Researcher: How does a binder grip a surface where long, positively charged arginines and lysines sit among small nonpolar side chains? That is the problem at this mostly helical site on a bacterial antibiotic biosynthesis monooxygenase.

The target is: MIVVVFRNRLREGIEKAYKDEAQAMSVIAREMPGYISHKSFTADDGERVTIVEYESEAAVRAWARDPRHVAAKRLGRKEFYSEYKVQICSLTREGRFARE

The starting minibinder, of 94 residues, is: QASELGFDLTPEQKKFVDEAAAKIIKALKGDVLKKGKINEKKLEKFVEQYAKEAKKKFGGGKLSDKTLRLIKDAIYYLVVEALDELQSELAANQ

A model of the two together, with the target as the first chain:
């Protein structure tokens, strides 16, 4: 299993446009082979992180290279992000707890 | 490599993308090594330059706006992926 950690900060005044694009990409990403999950978080200082889970490195690579995602990444780099960092990690261990 | 991309391009167009990306990486690598970041203005300028070459090489009325956009996006992606990785390696080494 692969965990992708995408940390970023947005430029000012584009939050709605970013949300619309991110939602469109989320719809496509959920349909990709080997997709498990994703979730986005915003820290108190405004830094954002999206955590994405895929079954394999091949699944991550297929999504990274999908033309729709590539176009969205170019748009994001050009218009939305002031900075970003992507970490692609192999899962070595996992533990879970949930009450109910 | 363009051959690994999920783009609907011909083998000749994929080869063009690979060659263009390699030339742009080579041209911009010095800025990343020296300044620690990609020169974004040069990157866009090179992508547009190779887009014009693609129109000339594959055009003659057969190259659609959609295919041209795919070529530009593919070149951009390959260059940024390689140079972002280099930039990150330099930052980690300080």
């Amino acid at each position: 299993m692969i965990v992708v950690v995408f940390r970023n900060r947005l430029r000012e005044g584009i939050e709605k446009a970013y949300k619309d694009e991110a939602q469109a990409m989320s719809v496509i990403a959920r349909e990709m082979p080997g997709y498990i999950s994703h979730k986005s978080f915003t820290a108190d200082d405004g830094e954002r992180v999206t955590i994405v889970e895929y079954e394999s490195e091949a699944a991550v690579r297929a999504w990274a290279r999908d033309p729709r995602h590539v176009a969205a990444k170019r748009l994001g780099r050009k218009e939305f992000y002031s900075e970003y960092k992507v970490q692609i990690c192999s899962l070595t261990r996992e533990g879970r707890f949930a009450r109910e | 490599q363009a051959s690994e991309l999920g783009f609907d391009l011909t083998p000749e167009q994929k080869k063009f993308v690979d060659e263009a990306a390699a030339k742009i990486i080579k041209a911009l690598k010095g800025d990343v090594l020296k300044k620690g970041k990609i020169n974004e203005k040069k990157l866009e300028k090179f992508v547009e330059q190779y887009a014009k070459e693609a129109k000339k090489k594959f055009g003659g009325g057969k190259l659609s706006d959609k295919t041209l956009r795919l070529i530009k996006d593919a070149i951009y992606y390959l260059v940024v992926e390689a140079l972002d990785e280099l930039q990150s390696e330099l930052a980690a080494n300080q």

Modeller: The structures and binding effects are all computed, not measured, and may be mistaken. Each candidate is built on and compared with the current lead, initially the starting design.

Researcher: What does changing the binder's glycine 6 to isoleucine do to binding?

Modeller: Nothing notable; predicted binding holds steady. This loop position trades a backbone hydrogen bond with target Arg65 for packing against target Ala62, perhaps an even exchange.

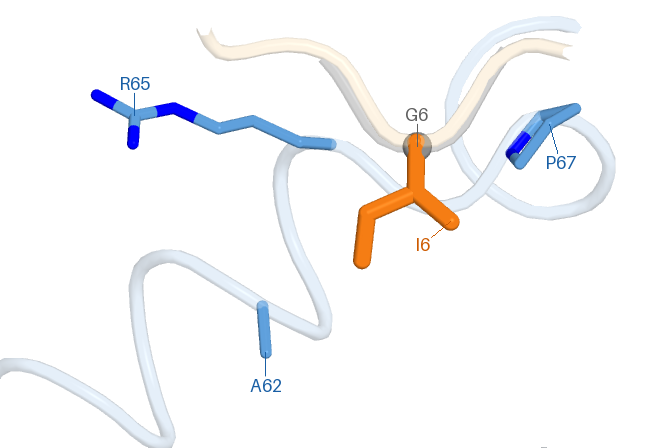
Glycine 6 to isoleucine near target Ala62, Arg65 and Pro67, with the old residue gray, the new orange and the target's blue. Here and below, any dashes link polar atoms that lie close in one sampled model; the text goes by what most predictions agree on, which may be fewer bonds.

Researcher: Does tyrosine 77 to tryptophan, with aspartate 84 to leucine, enhance binding?

Modeller: No, it reduces predicted binding. In helix 3, binder Tyr77 rests against target Arg65, Val70 and Lys73, while binder Asp84 pairs with target Arg77 and hydrogen-bonds to target Tyr84. The candidate cannot be placed reliably, and neither substitution can be blamed separately.

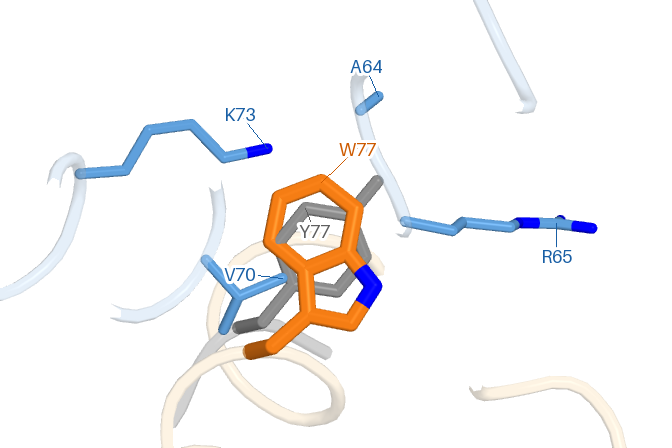
Tyrosine 77 to tryptophan near target Arg65, Val70 and Lys73.

Researcher: Is the glutamate 40 to arginine candidate a weaker or stronger partner?

Modeller: Far weaker, the predictions suggest. Binder Glu40, in helix 2, forms a salt bridge with target Arg77. The new arrangement is uncertain, but reversing the charge probably turns attraction into repulsion.

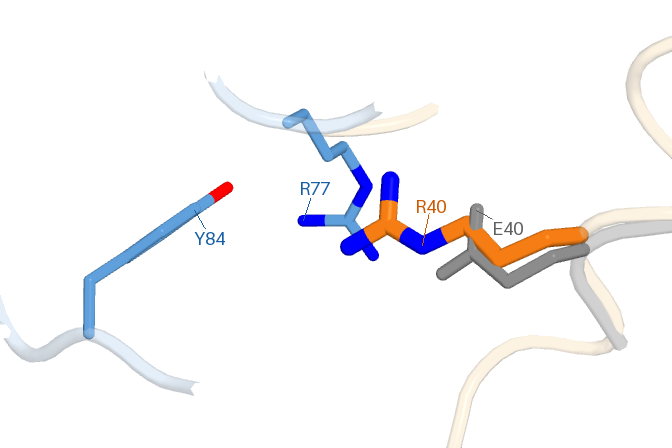
Glutamate 40 to arginine, overlaid on the lead's pose, near target Arg77 and Tyr84.

Researcher: Is phenylalanine 7 to leucine likely to make the binder stickier?

Modeller: No, it is predicted to be less sticky. The binder's loop lays Phe7 against target Pro67 and Val70. Leucine may cover that nonpolar patch less fully, though there is no dependable structure to confirm it.

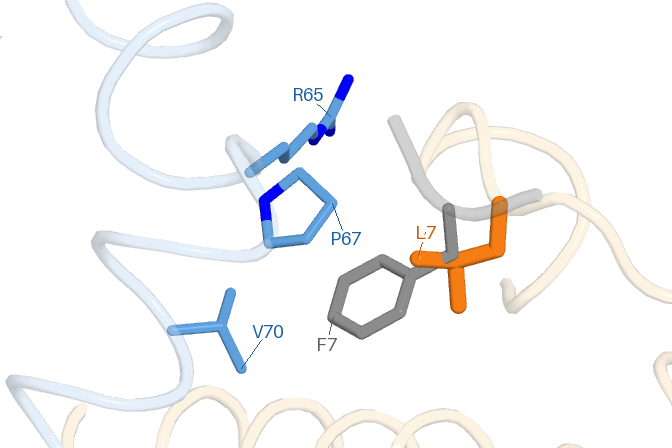
Phenylalanine 7 to leucine near target Arg65, Pro67 and Val70.

Researcher: Is the interaction likely to be reinforced by lysine 72 to aspartate plus aspartate 73 to valine?

Modeller: No, it is expected to stay as is. In the binder's helix 3, Asp72 replaces a like-charge encounter with target Arg74 by a salt bridge, while Val73 gives up its predecessor's bridge to that arginine and touches target Val70. The binder's loop also loses contacts, so gains and losses may cancel.

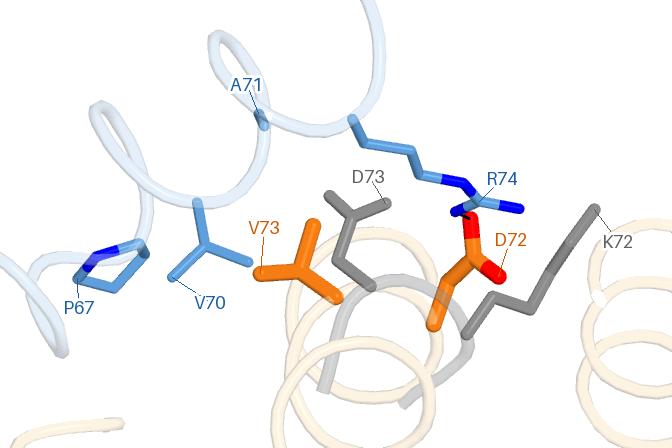
Lysine 72 to aspartate and aspartate 73 to valine near target Val70, Ala71 and Arg74.

Researcher: With tyrosine 77 to isoleucine, is binding tightened or loosened?

Modeller: Seemingly neither, as modelled. Isoleucine loses target Arg65 but still meets target Val70 and Lys73, and binder Glu81 gains a salt bridge to that lysine. The aromatic ring appears dispensable here.

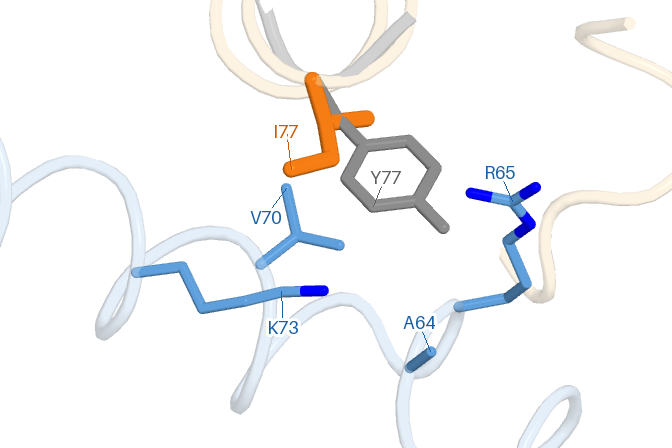
Tyrosine 77 to isoleucine near target Arg65, Val70 and Lys73.

Researcher: What does tyrosine 76 to arginine do to binding?

Modeller: It greatly weakens predicted binding. Binder Tyr76, in helix 3, lies against target Arg74 and Arg77. No reliable pose emerges, but a positive charge plausibly suits those neighbours much less than an aromatic ring does.

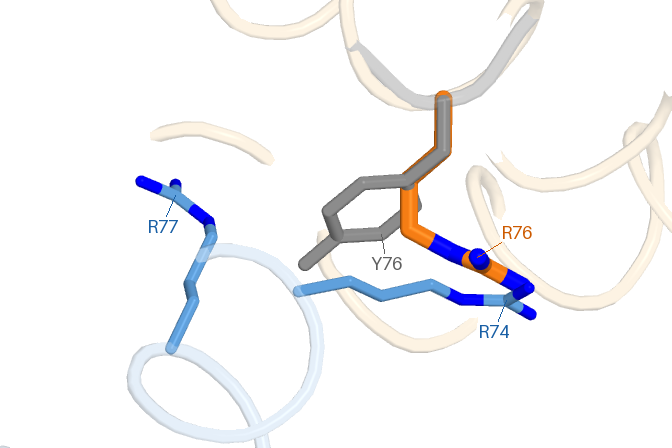
Tyrosine 76 to arginine, overlaid on the lead's pose, near target Arg74 and Arg77.

Researcher: Does lysine 72 to glutamate enhance binding?

Modeller: Yes, predicted binding improves greatly, and this becomes the current lead. Binder Glu72 only grazes target Arg74, so the gain probably comes from removing lysine's repulsion. Aspartate removed it too, but the accompanying valine may have masked the benefit.

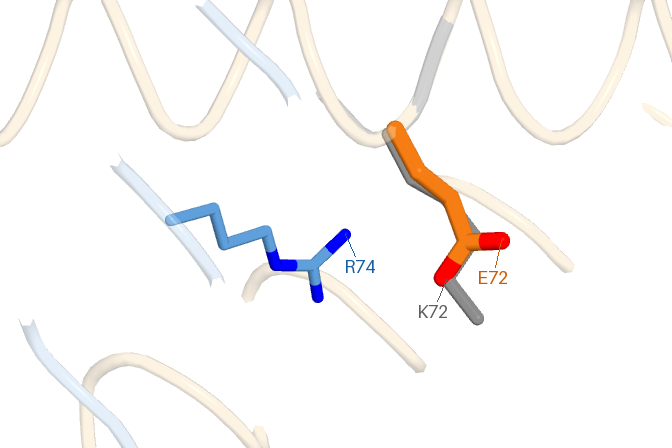
Lysine 72 to glutamate beside target Arg74.

Researcher: Is the aspartate 73 to arginine candidate a weaker or stronger partner?

Modeller: Weaker, it appears from the prediction. Binder Arg73 touches target Pro67 and Ala71, but the salt bridge to target Arg74 goes, along with loop contacts to target Arg65 and Val70. Returning positive charge to this area may be the cost.

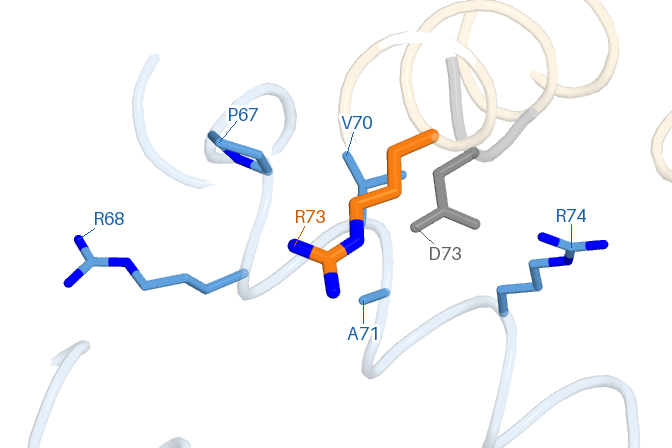
Aspartate 73 to arginine near target Pro67, Ala71 and Arg74.

Researcher: Is phenylalanine 7 to tryptophan likely to make the binder stickier?

Modeller: Yes, it is predicted to be stickier, and Trp7 joins Glu72 in the current lead. Tryptophan still covers target Pro67 and Val70 and adds a hydrogen bond to the backbone of target Arg65, which phenylalanine's ring cannot offer. Binder Glu48 also gains a salt bridge with target Lys78. Together these seem to outweigh the losses, including the bonds from binder Glu4 and Gly6 to target Arg65.

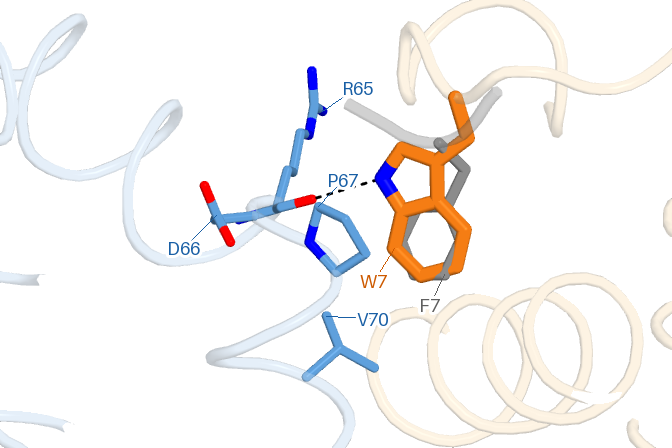
Phenylalanine 7 to tryptophan near target Arg65, Pro67 and Val70.

Researcher: Is the interaction likely to be reinforced by aspartate 84 to glutamate?

Modeller: No, its computed strength is about the same. Binder Asp84 now scarcely reaches target Arg77, whereas the longer glutamate forms a salt bridge with it and a hydrogen bond to target Tyr84. The contacts don't explain why this brings no gain.

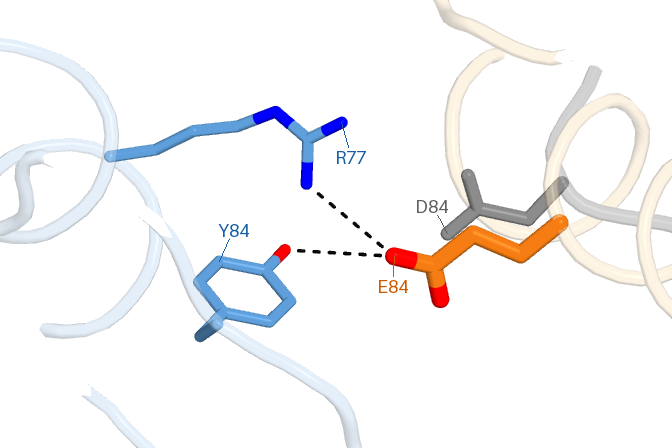
Aspartate 84 to glutamate near target Arg77 and Tyr84.

Researcher: With leucine 5 to lysine and glutamate 48 to methionine, is binding tightened or loosened?

Modeller: Loosened, by the look of the prediction. The binder's loop loses Leu5's packing against target Arg65, and lysine finds no lasting partner. In helix 2, methionine forfeits the salt bridge to target Lys78 and merely brushes target Arg74. Either loss could be responsible.

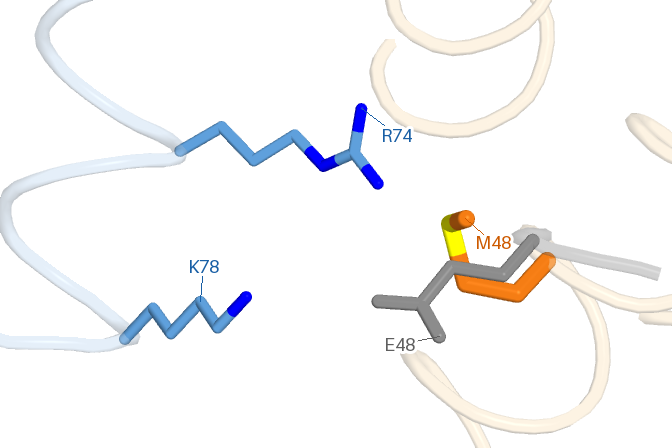
Glutamate 48 to methionine near target Arg74 and Lys78.

Researcher: What does glutamate 40 to glutamine do to binding?

Modeller: Predicted binding holds steady, and the lead is unchanged. Glutamine stays against target Arg77, with a hydrogen bond replacing the salt bridge, and binder Ile38 joins it there. A neutral polar group apparently suffices where a positive one fares badly.

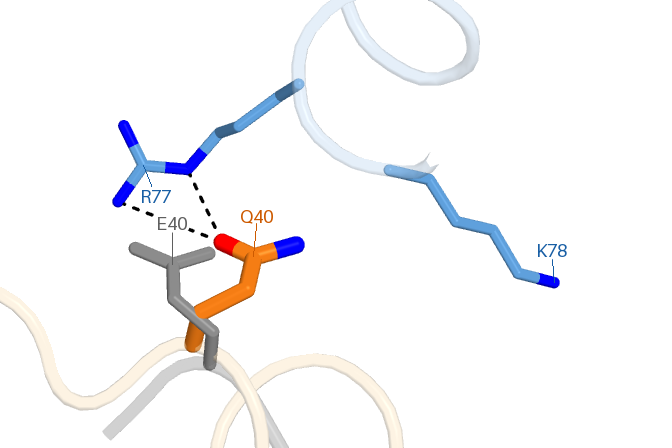
Glutamate 40 to glutamine near target Arg77 and Lys78.

Researcher: Does glutamate 44 to valine, with tyrosine 76 to arginine, enhance binding?

Modeller: No, it sharply reduces predicted binding and leaves the pose uncertain. In the lead, target Arg74 pairs with Glu44 of the binder's helix 2 and rests against binder Tyr76. The arginine substitution was very damaging alone, so valine's share is unknown.

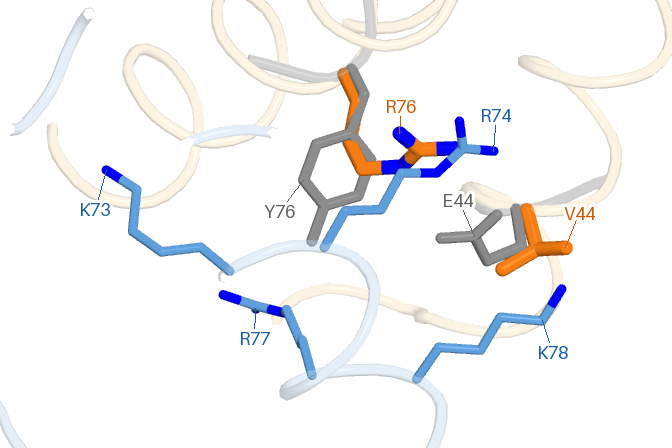
Glutamate 44 to valine and tyrosine 76 to arginine, overlaid on the lead's pose, near target Arg74, Arg77 and Lys78.

Researcher: Does glutamate 40 to glutamine, with aspartate 73 to asparagine, make a weaker or stronger partner?

Modeller: Stronger, as modelled, and both enter the current lead. Each trades a salt bridge for a hydrogen bond, binder Gln40 with target Arg77 and binder Asn73 with target Arg74. Glutamine alone changed little, which points to asparagine, at least in this pairing. With binder Glu44 and Glu72 already near that arginine, a neutral amide may fit better than another acid.

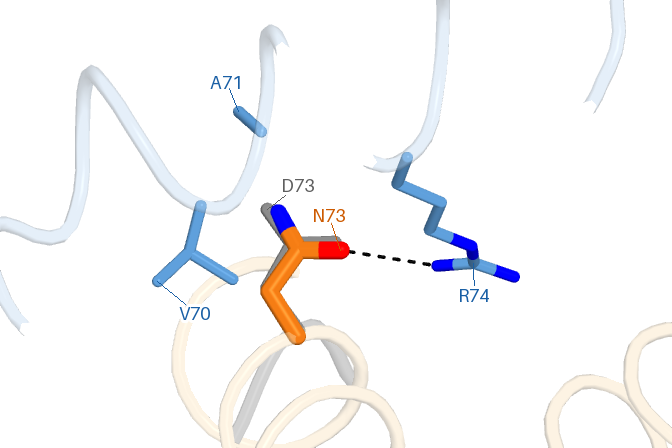
Aspartate 73 to asparagine near target Val70, Ala71 and Arg74.

Researcher: Is tryptophan 7 to phenylalanine, with glutamate 72 to tryptophan, likely to make the binder stickier?

Modeller: No, it is expected to be far less sticky, with no trustworthy pose. It removes the groups behind binder Trp7's hydrogen bond to target Arg65 and the salt bridge that binder Glu72 now makes with target Arg74. Both losses may contribute.

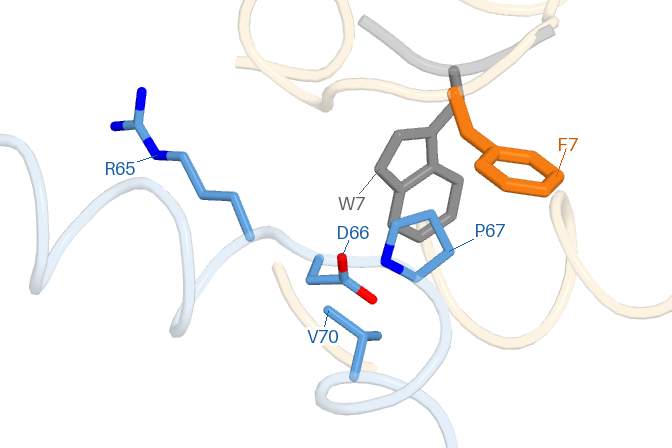
Tryptophan 7 to phenylalanine near target Arg65, Pro67 and Val70.

Researcher: Is the interaction likely to be reinforced by tryptophan 7 to glutamate?

Modeller: No, it is predicted to be severely undermined. Tryptophan's hold on target Arg65, Pro67 and Val70 disappears, and glutamate makes no persistent contact. Negative charge seems a poor replacement for a broad ring on this patch.

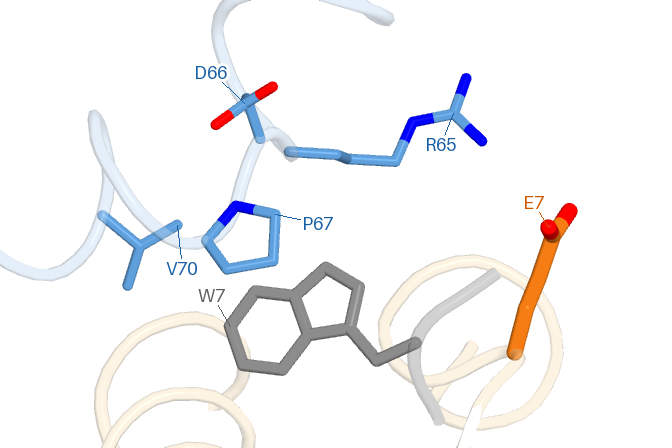
Tryptophan 7 to glutamate near target Arg65, Pro67 and Val70.

Researcher: With tyrosine 76 to leucine, is binding tightened or loosened?

Modeller: Greatly loosened, according to the prediction. Binder Tyr76 lies against target Arg74, and the leucine candidate has no well-defined placement. Since arginine also fares badly, the position probably needs more than bulk or hydrophobicity, perhaps a flat aromatic face.

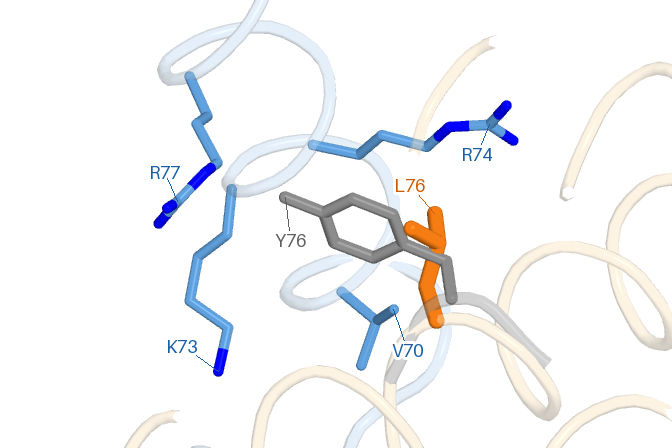
Tyrosine 76 to leucine, overlaid on the lead's pose, near target Arg74 and Arg77.

Researcher: Which design ranks best overall?

Modeller: The one carrying phenylalanine 7 to tryptophan, glutamate 40 to glutamine, lysine 72 to glutamate and aspartate 73 to asparagine. Its predicted binding is far better than the starting design's, and its interface is modelled with confidence.

Its sequence is: QASELGWDLTPEQKKFVDEAAAKIIKALKGDVLKKGKINQKKLEKFVEQYAKEAKKKFGGGKLSDKTLRLIENAIYYLVVEALDELQSELAANQ

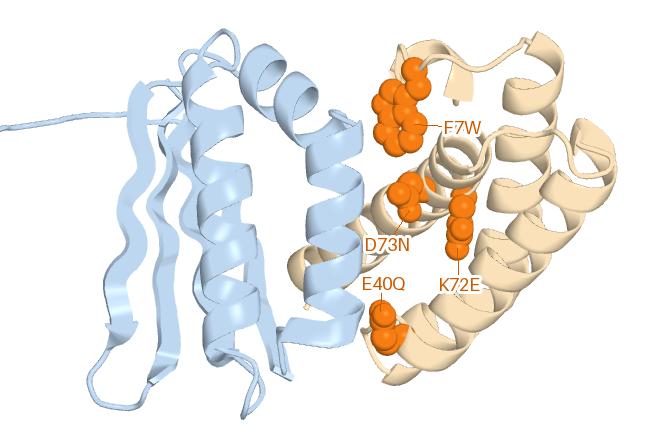
The whole final complex, with the target pale blue, the binder pale orange and side chains that differ from the start as orange spheres.

Researcher: What does this target want from a binder?

Modeller: The predictions favor two aromatic anchors on the binder: Trp7, covering target Pro67 and Val70 while hydrogen-bonding to the backbone of target Arg65, and Tyr76 against target Arg74. Binder Leu5, Ile38 and Tyr77 add packing, with isoleucine tolerated at 77 in the starting design.

Around the anchors, they favor a mix of acids and neutral amides. Binder Glu44, Glu72 and Asn73 meet target Arg74, binder Glu48 meets target Lys78, and glutamine or glutamate at binder position 40 meets target Arg77, although the contributions of Glu44 and Glu48 are never isolated. An extra salt bridge does not always help. What the predictions argue against is positive charge at binder positions 40, 72, 73 and 76, and giving up the ring at 7 or 76.